Designing a minibinder against ribosomal RNA small subunit methyltransferase G

Target: MTLEEFIQALAQVGIQLSQQQIDQFDRYYQRLIDENQKVNLTAITDRKEVYLKHFFDSLTVLWQEPFDHYQMKLCDVGAGAGFPGIPLKLIHPEIELTIVDSLNKRINFLHQVQEDLGLQGLHLVHGRAEDVGQNPAYRGQFDLVTARAVASLDILAEYCLPLVRKGGYFIALKGGHQQTQEEVAAGQVAIKTLGGKLEGVQCYHLPHQAGERSLVKVQKTLDTPNKYPRKAGKPSKQPIH

Starting binder, 64 residues: MSAREFIRFLRRLARTDPERAYRLMFEWAVNHFGEGFTPEEREEMAELYEEIRRRRREARRRRR

Co-folded model of the target and the binder:
Amino acid sequence: MTLEEFIQALAQVGIQLSQQQIDQFDRYYQRLIDENQKVNLTAITDRKEVYLKHFFDSLTVLWQEPFDHYQMKLCDVGAGAGFPGIPLKLIHPEIELTIVDSLNKRINFLHQVQEDLGLQGLHLVHGRAEDVGQNPAYRGQFDLVTARAVASLDILAEYCLPLVRKGGYFIALKGGHQQTQEEVAAGQVAIKTLGGKLEGVQCYHLPHQAGERSLVKVQKTLDTPNKYPRKAGKPSKQPIH
Amino acid sequence: MSAREFIRFLRRLARTDPERAYRLMFEWAVNHFGEGFTPEEREEMAELYEEIRRRRREARRRRR
Repeated sequence: MTLEEFIQALAQVGIQLSQQQIDQFDRYYQRLIDENQKVNLTAITDRKEVYLKHFFDSLTVLWQEPFDHYQMKLCDVGAGAGFPGIPLKLIHPEIELTIVDSLNKRINFLHQVQEDLGLQGLHLVHGRAEDVGQNPAYRGQFDLVTARAVASLDILAEYCLPLVRKGGYFIALKGGHQQTQEEVAAGQVAIKTLGGKLEGVQCYHLPHQAGERSLVKVQKTLDTPNKYPRKAGKPSKQPIH
Repeated sequence: MSAREFIRFLRRLARTDPERAYRLMFEWAVNHFGEGFTPEEREEMAELYEEIRRRRREARRRRR
């Protein structure tokens, strides 16, 4: 996906990028490539592939959540190089974005992105999702929590649903449609236990035959029991069944 | 359905079902990737995007 294709694709859904936003995406790409040589943030470094598989892929969250409330609070769990959180913040700068990642090198990279792009309302948390989800400063505080390709849906649900306010949403960015349906089926008990209700799964294909993508949307309908998230490491070793 | 017909349909749908209008807007874009809207059609889509977001906000407030 070229820059022109990226601009045109967004314009077709009513998103007209300003020149500042175009420059921010370019600076984000340059910082990502420069730091990736040191830190290994992503396997995808080709400019056209980054614009498709990272930037555009991140923005597909807008299909499920238009950010139609002023200063919505978004938490992005295990974002790595900032996906999907940073691209969403660039489109809707009024979002109050928190990024949680356990790797200090990734958090340091995101600080550089914050400075390079001049981002306001970005909060970077070095910590494990399990610990952050027990912290009253973050627990139940977010309108939306996102996670992309970090773990299976049952594990992601335990990382993410404790952070979602009652009435808010968790959106998981998944790949293949069949694998995603299997993860949804296997994750139903975890979602229900954590106070969530599956709202739906939206399946589509990325342009340029770049593969299948799925968005899983879960509403927080009940409070998450205080037991969850369990101690760091436990969710991945013994997902809720 | 042409792009202009689709925009007209979405505008009508947004008045009664803004959630569905929003979803269909993005489904159209994905299925027609690489097909150009005219500058006028892009402007209409930008106006419609903001209108749908406003109507979704209003619908959510009434349910809260």

The target site includes a helical stretch around Q12 and V13, the loop G14 to Q16, a helix carrying L62 and W63, and the loop P66 to H69, along with H92, Y204 and P207. All structures here, and all verdicts on binding, come from computation rather than measurement.

The starting binder, our first running best, has no reliably modelled position on the target. The first mutant is R23Q in binder helix 2, where the arginine has no contacts to assign. Its predicted affinity is about the same as that of the running best. It still finds no convincing pose, and the edit is dropped.

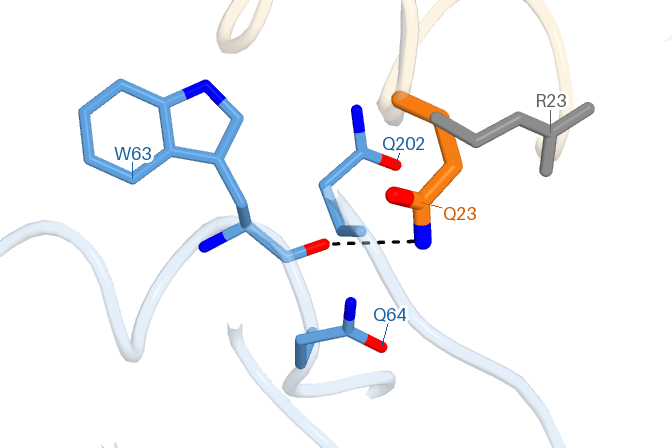
R23Q near target W63, Q64 and Q202, with the old side chain gray, the new one orange and target residues blue. Each close-up shows one of several predicted models, with close polar atoms joined by dashes; the description keeps to bonds found in a majority of the models.

Next is F33I, in the loop after helix 2, again without known contacts. With the running best as the baseline, computed affinity stays roughly level. Exchanging one hydrophobic shape for another leaves the pose unresolved, so F33 stays.

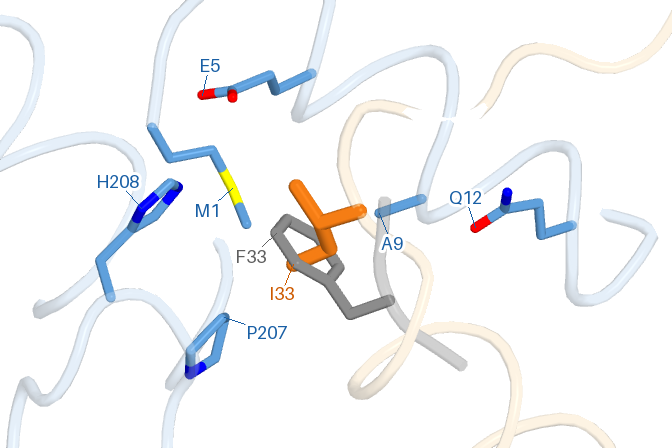
F33I with target A9, Q12 and P207.

Y49R replaces a helix 3 tyrosine whose partners are likewise unknown. This binder should bind more avidly than the running best, and takes its place. A pose now emerges, with R49 lying against target G14 and I15. Arginine's long, flexible chain may fit along this loop better than a rigid ring does.

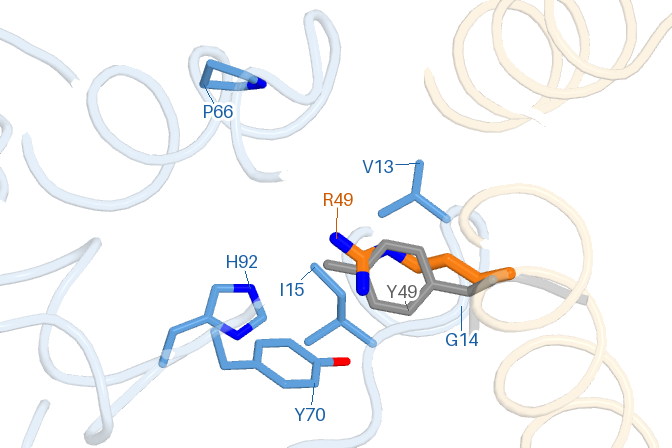
Y49R with target G14, I15 and H92.

Y22H changes a helix 2 tyrosine that hydrogen-bonds to the target's L62 backbone and E65, and rests against W63 and E65. It is predicted to have little effect on binding and is not kept. Histidine bonds to the backbones of target L62 and W63, and binder R49 gains a hydrogen bond to target H92. But the E65 contacts go, including a salt bridge from binder R53, as does binder E50's bond to target Y70. The gains and losses may simply cancel.

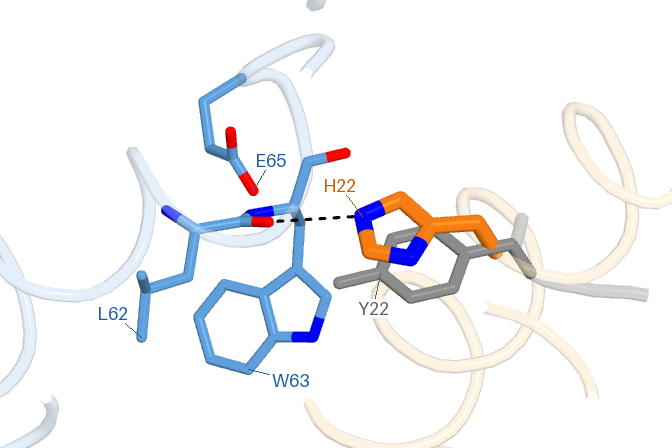
Y22H with target L62, W63 and E65.

The next mutant pairs A29F in helix 2 with R56Y in helix 3. A29 sits against target Q12, while R56 only grazes target E65. The pair yields a binder expected to grip far less firmly than the running best, and is discarded. No dependable pose remains. A phenyl ring may be too big for alanine's space, but the edits cannot be judged separately.

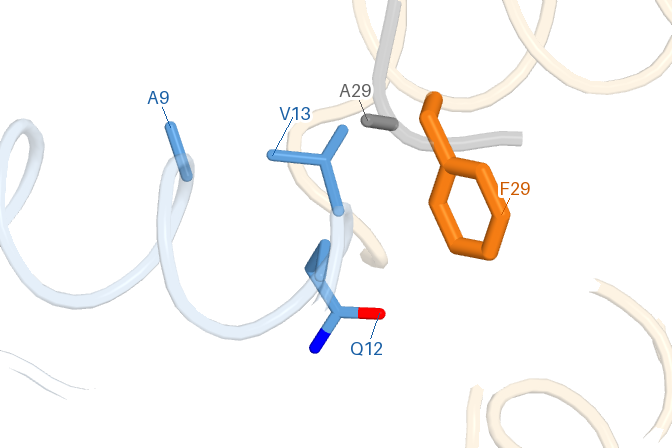
A29F with target A9, Q12 and V13.

R49V replaces the arginine lying along target G14 and I15. Against the target, this form is predicted to perform worse than the running best, so R49 stays. The pose is again uncertain. Valine is short, uncharged and a poor helix former, and with tyrosine also giving no clear pose, hydrophobicity alone seems insufficient here.

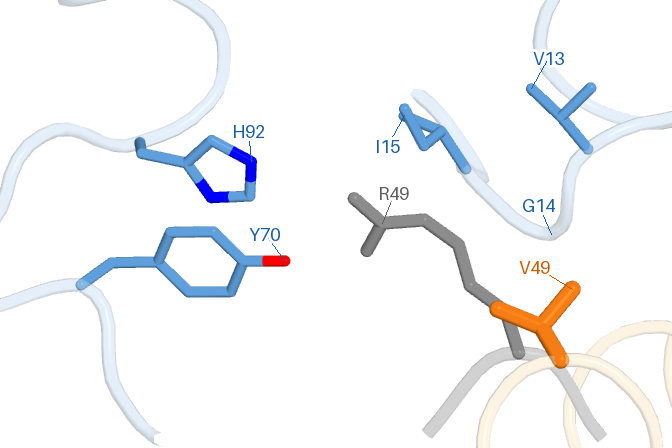
R49V with target G14, I15 and H92.

F26W and R56M come together. F26, in helix 2, packs against target W63 and Y204, and R56 has only its glancing contact with target E65. The mutant's predicted affinity is far higher than that of the running best, and both edits carry forward. W26 spreads over target V13, T60, L62 and W63, while M56 has no persistent contact in this model. The larger indole plausibly fills a mostly hydrophobic patch, though this mutant alone cannot divide the credit.

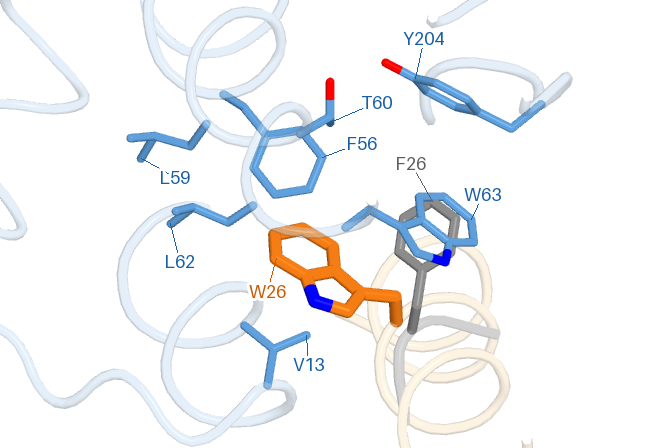
F26W with target V13, T60, L62, W63 and Y204.

Y22H is now tried on this background, where Y22 bonds to the target's L62 backbone and leans on W63. It raises computed affinity above the baseline and joins the running best. H22 bonds to the backbones of target L62 and W63 and packs against W63 and P66. This time the tyrosine has no bond to target E65 to give up, which may be why the same edit now pays off.

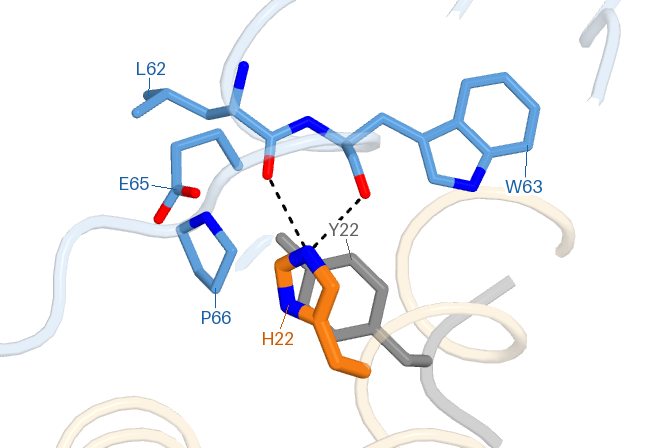
Y22H with target L62, W63, E65 and P66.

M25N changes a helix 2 methionine that packs against target V13. The binder should bind far less avidly than the running best, and the edit is rejected. N25 merely brushes target Q12. Binder R49 and R53 lose their hydrogen bonds to target H92 and the P66 backbone, and binder R60 ends up near the like-charged target K217. A short polar side chain probably cannot cover V13, letting the binder shift.

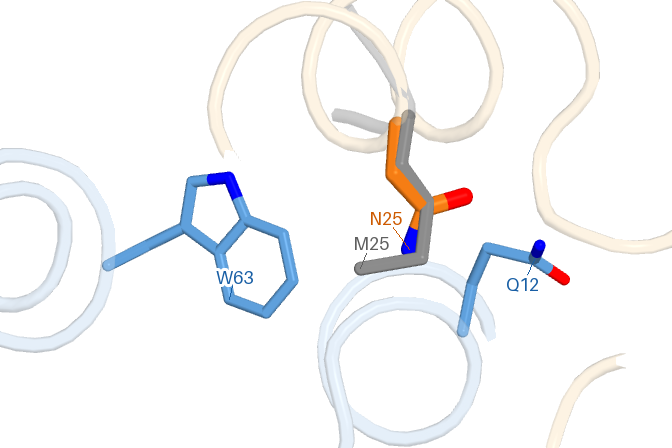
M25N with target Q12 and W63, the old binder laid onto the new pose.

E35P alters a loop residue whose backbone hydrogen-bonds to target Q12. It is predicted to weaken binding, so E35 stays. P35 makes no lasting contact, and binder R53 lets go of the target's P66 backbone, although binder E43 gains a bond to target Q16. Proline has no amide hydrogen and restricts the backbone, either of which could disturb the bond to Q12.

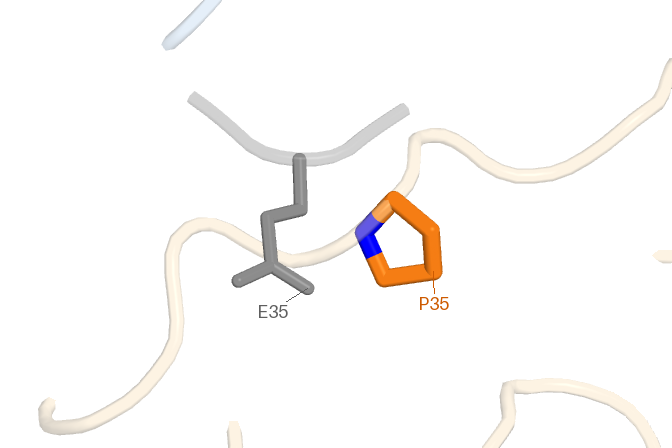
E35P, with the old binder laid onto the new pose and no target residue close enough to draw.

W26I is combined with M45N. W26 covers target V13, T60, L62 and W63, while M45, in helix 3, lightly touches target A11, Q12 and G14. The resulting binder is expected to grip far less firmly than the running best and is set aside. It has no trustworthy pose. Losing the broad indole is a likely cause, but the polar residue at 45 may contribute.

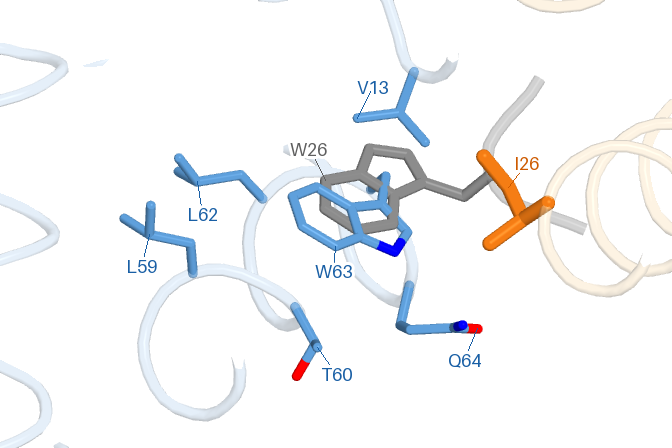
W26I with target V13, T60, L62 and W63.

W26F, on its own, puts phenylalanine back on that same patch. This form is predicted to perform far worse than the running best, so W26 stays. F26 still reaches target V13, L62 and W63 but misses T60. Binder H22 no longer packs on target W63, R23 loses its backbone bond to it, and V30 leaves target Y204. This isolates the value of tryptophan, whose size seems both to fill the patch and to seat helix 2.

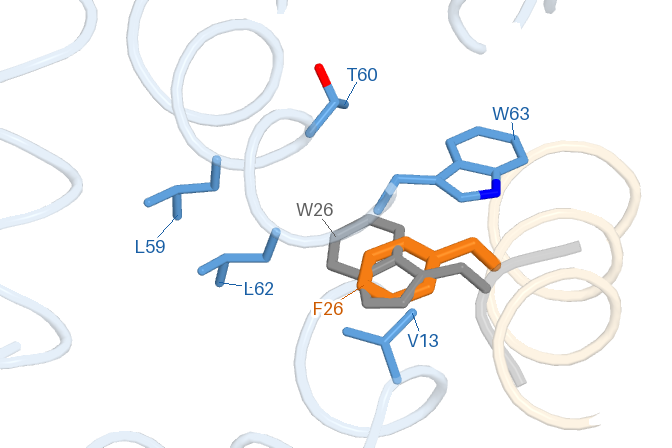
W26F with target V13, T60, L62 and W63.

R49E reverses the charge of a residue that lies along target G14 and I15 and, in the running best, hydrogen-bonds to target H92. Predicted affinity is far lower, and the edit is dropped. E49 touches only G14, and the bonds from binder E35 to target Q12 and from binder R53 to target P66 disappear. Taken with tyrosine and valine, this suggests that the position needs arginine's reach and hydrogen-bond donors, and perhaps its charge.

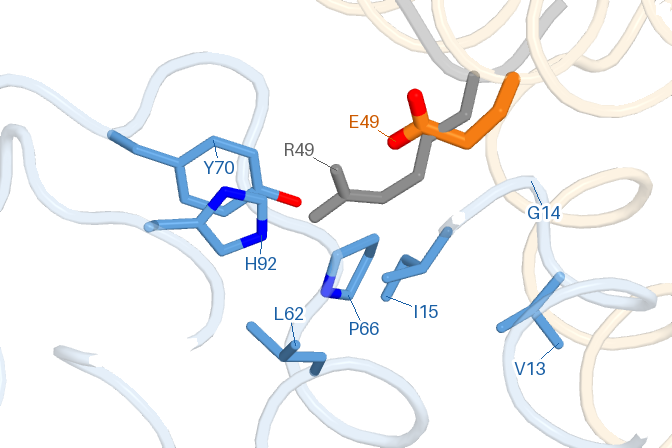
R49E with target G14, I15 and H92.

F33V shrinks a loop residue that now packs against target A9, F56 and P207. Computed affinity stays near the baseline, and the running best is unchanged. V33 keeps P207 and picks up target M1 and E5, while binder V30 moves from target Y204 to F56. This edge of the interface seems able to rearrange around a smaller hydrophobic residue.

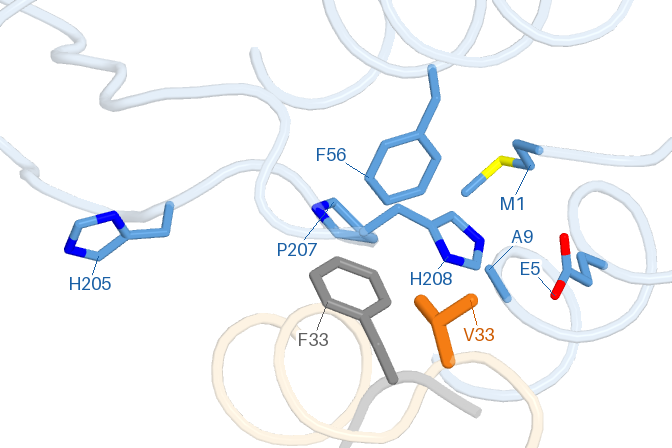
F33V with target M1, E5, A9, F56 and P207.

W28F changes a helix 2 tryptophan that only skims target Q12. The binder should bind less avidly than the running best, so W28 is retained. F28 skims Q12 in the same way, and the contacts do not explain the drop. Tryptophan might help support the binder's own fold.

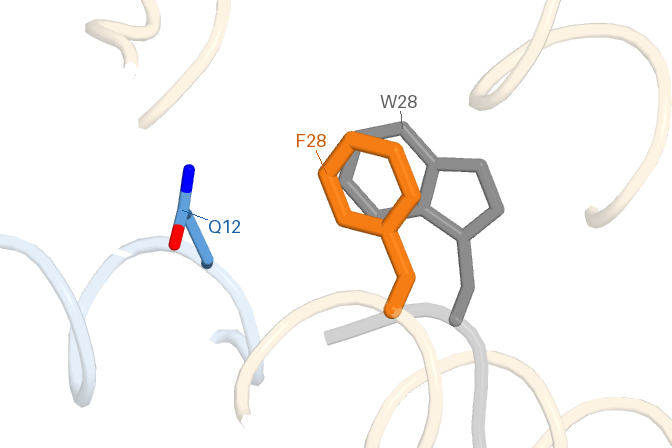
W28F with target Q12.

R53Y replaces a helix 3 arginine that hydrogen-bonds to the backbones of target P66 and F67 and lies against D68. It is predicted to weaken binding and is not adopted. Y53 only packs on P66, and binder E35 loses its bond to target Q12. A tyrosine ring probably cannot match the way a guanidinium group donates hydrogen bonds to backbone carbonyls.

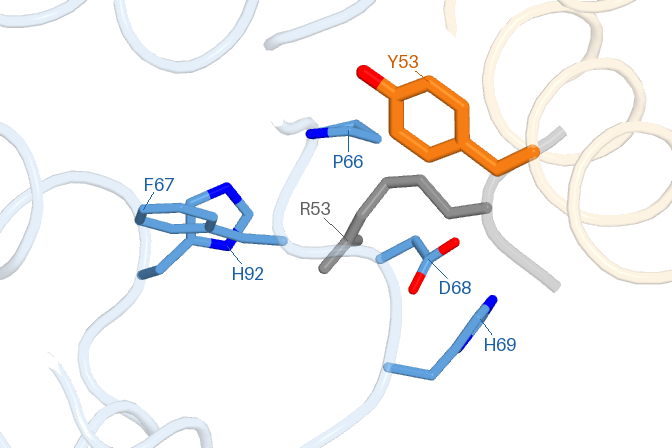
R53Y with target P66, F67 and D68.

E35G comes with R60H. E35 makes the backbone bond to target Q12, and R60, in helix 3, forms a salt bridge with target D68. Together they yield a binder expected to grip less firmly than the running best, and neither is kept. G35 preserves the backbone bond, whereas H60 has no stable contact. The lost salt bridge is the more visible explanation, but glycine's added flexibility could also cost something.

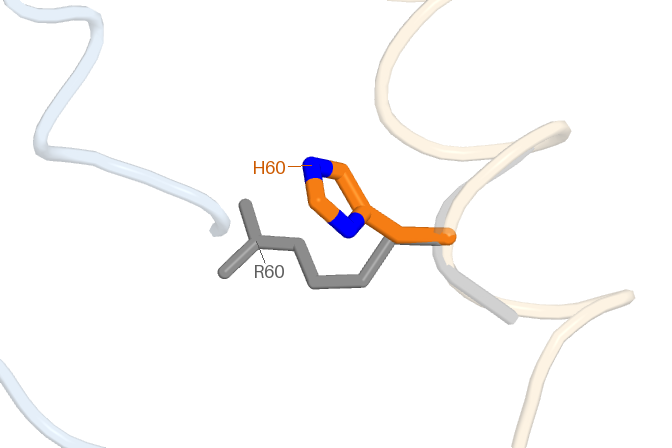
R60H, with the old binder laid onto the new pose and no target residue close enough to draw.

The overall best carries Y22H, F26W, Y49R and R56M. It has a confidently modelled interface and is predicted to bind far better than the start.

Its sequence: MSAREFIRFLRRLARTDPERAHRLMWEWAVNHFGEGFTPEEREEMAELREEIRRRMREARRRRR

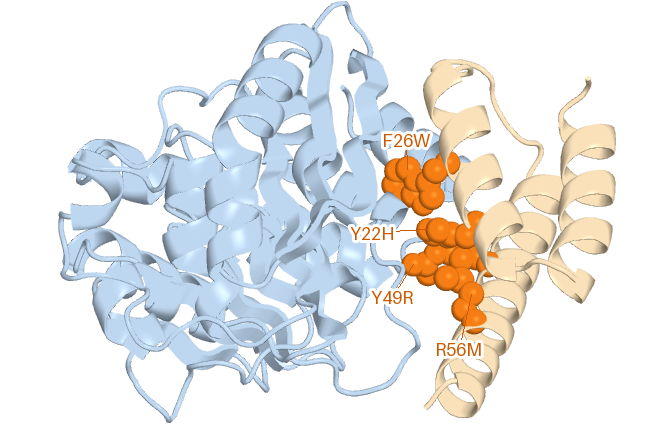
The whole final complex, with the target pale blue, the binder pale orange and the side chains that differ from the start as orange spheres.

For this target, the predictions favor a hydrophobic center on binder helix 2. Position 26 wants tryptophan over target V13, T60, L62 and W63, and position 25 wants a nonpolar side chain such as methionine against V13. Histidine at 22 suits the target's L62 and W63 backbones, though its advantage appears only with W26 and M56 present. Tryptophan is preferred to phenylalanine at 28, for unclear reasons.

Along helix 3, the models favor arginine at 49 for target G14, I15 and H92, and at 53 for the target's P66 and F67 backbones. Binder R57 and R60 engage target D68, and M56 rests on target P66 in the final model, but their individual contributions are untested. Position 33 tolerates valine as well as phenylalanine.

The predictions argue against a smaller ring at 26, a short polar residue at 25, tyrosine, valine or glutamate at 49, tyrosine at 53, and proline at 35, where the backbone meets target Q12. Bulk at 29 is also suspect, though it is tested only alongside another edit.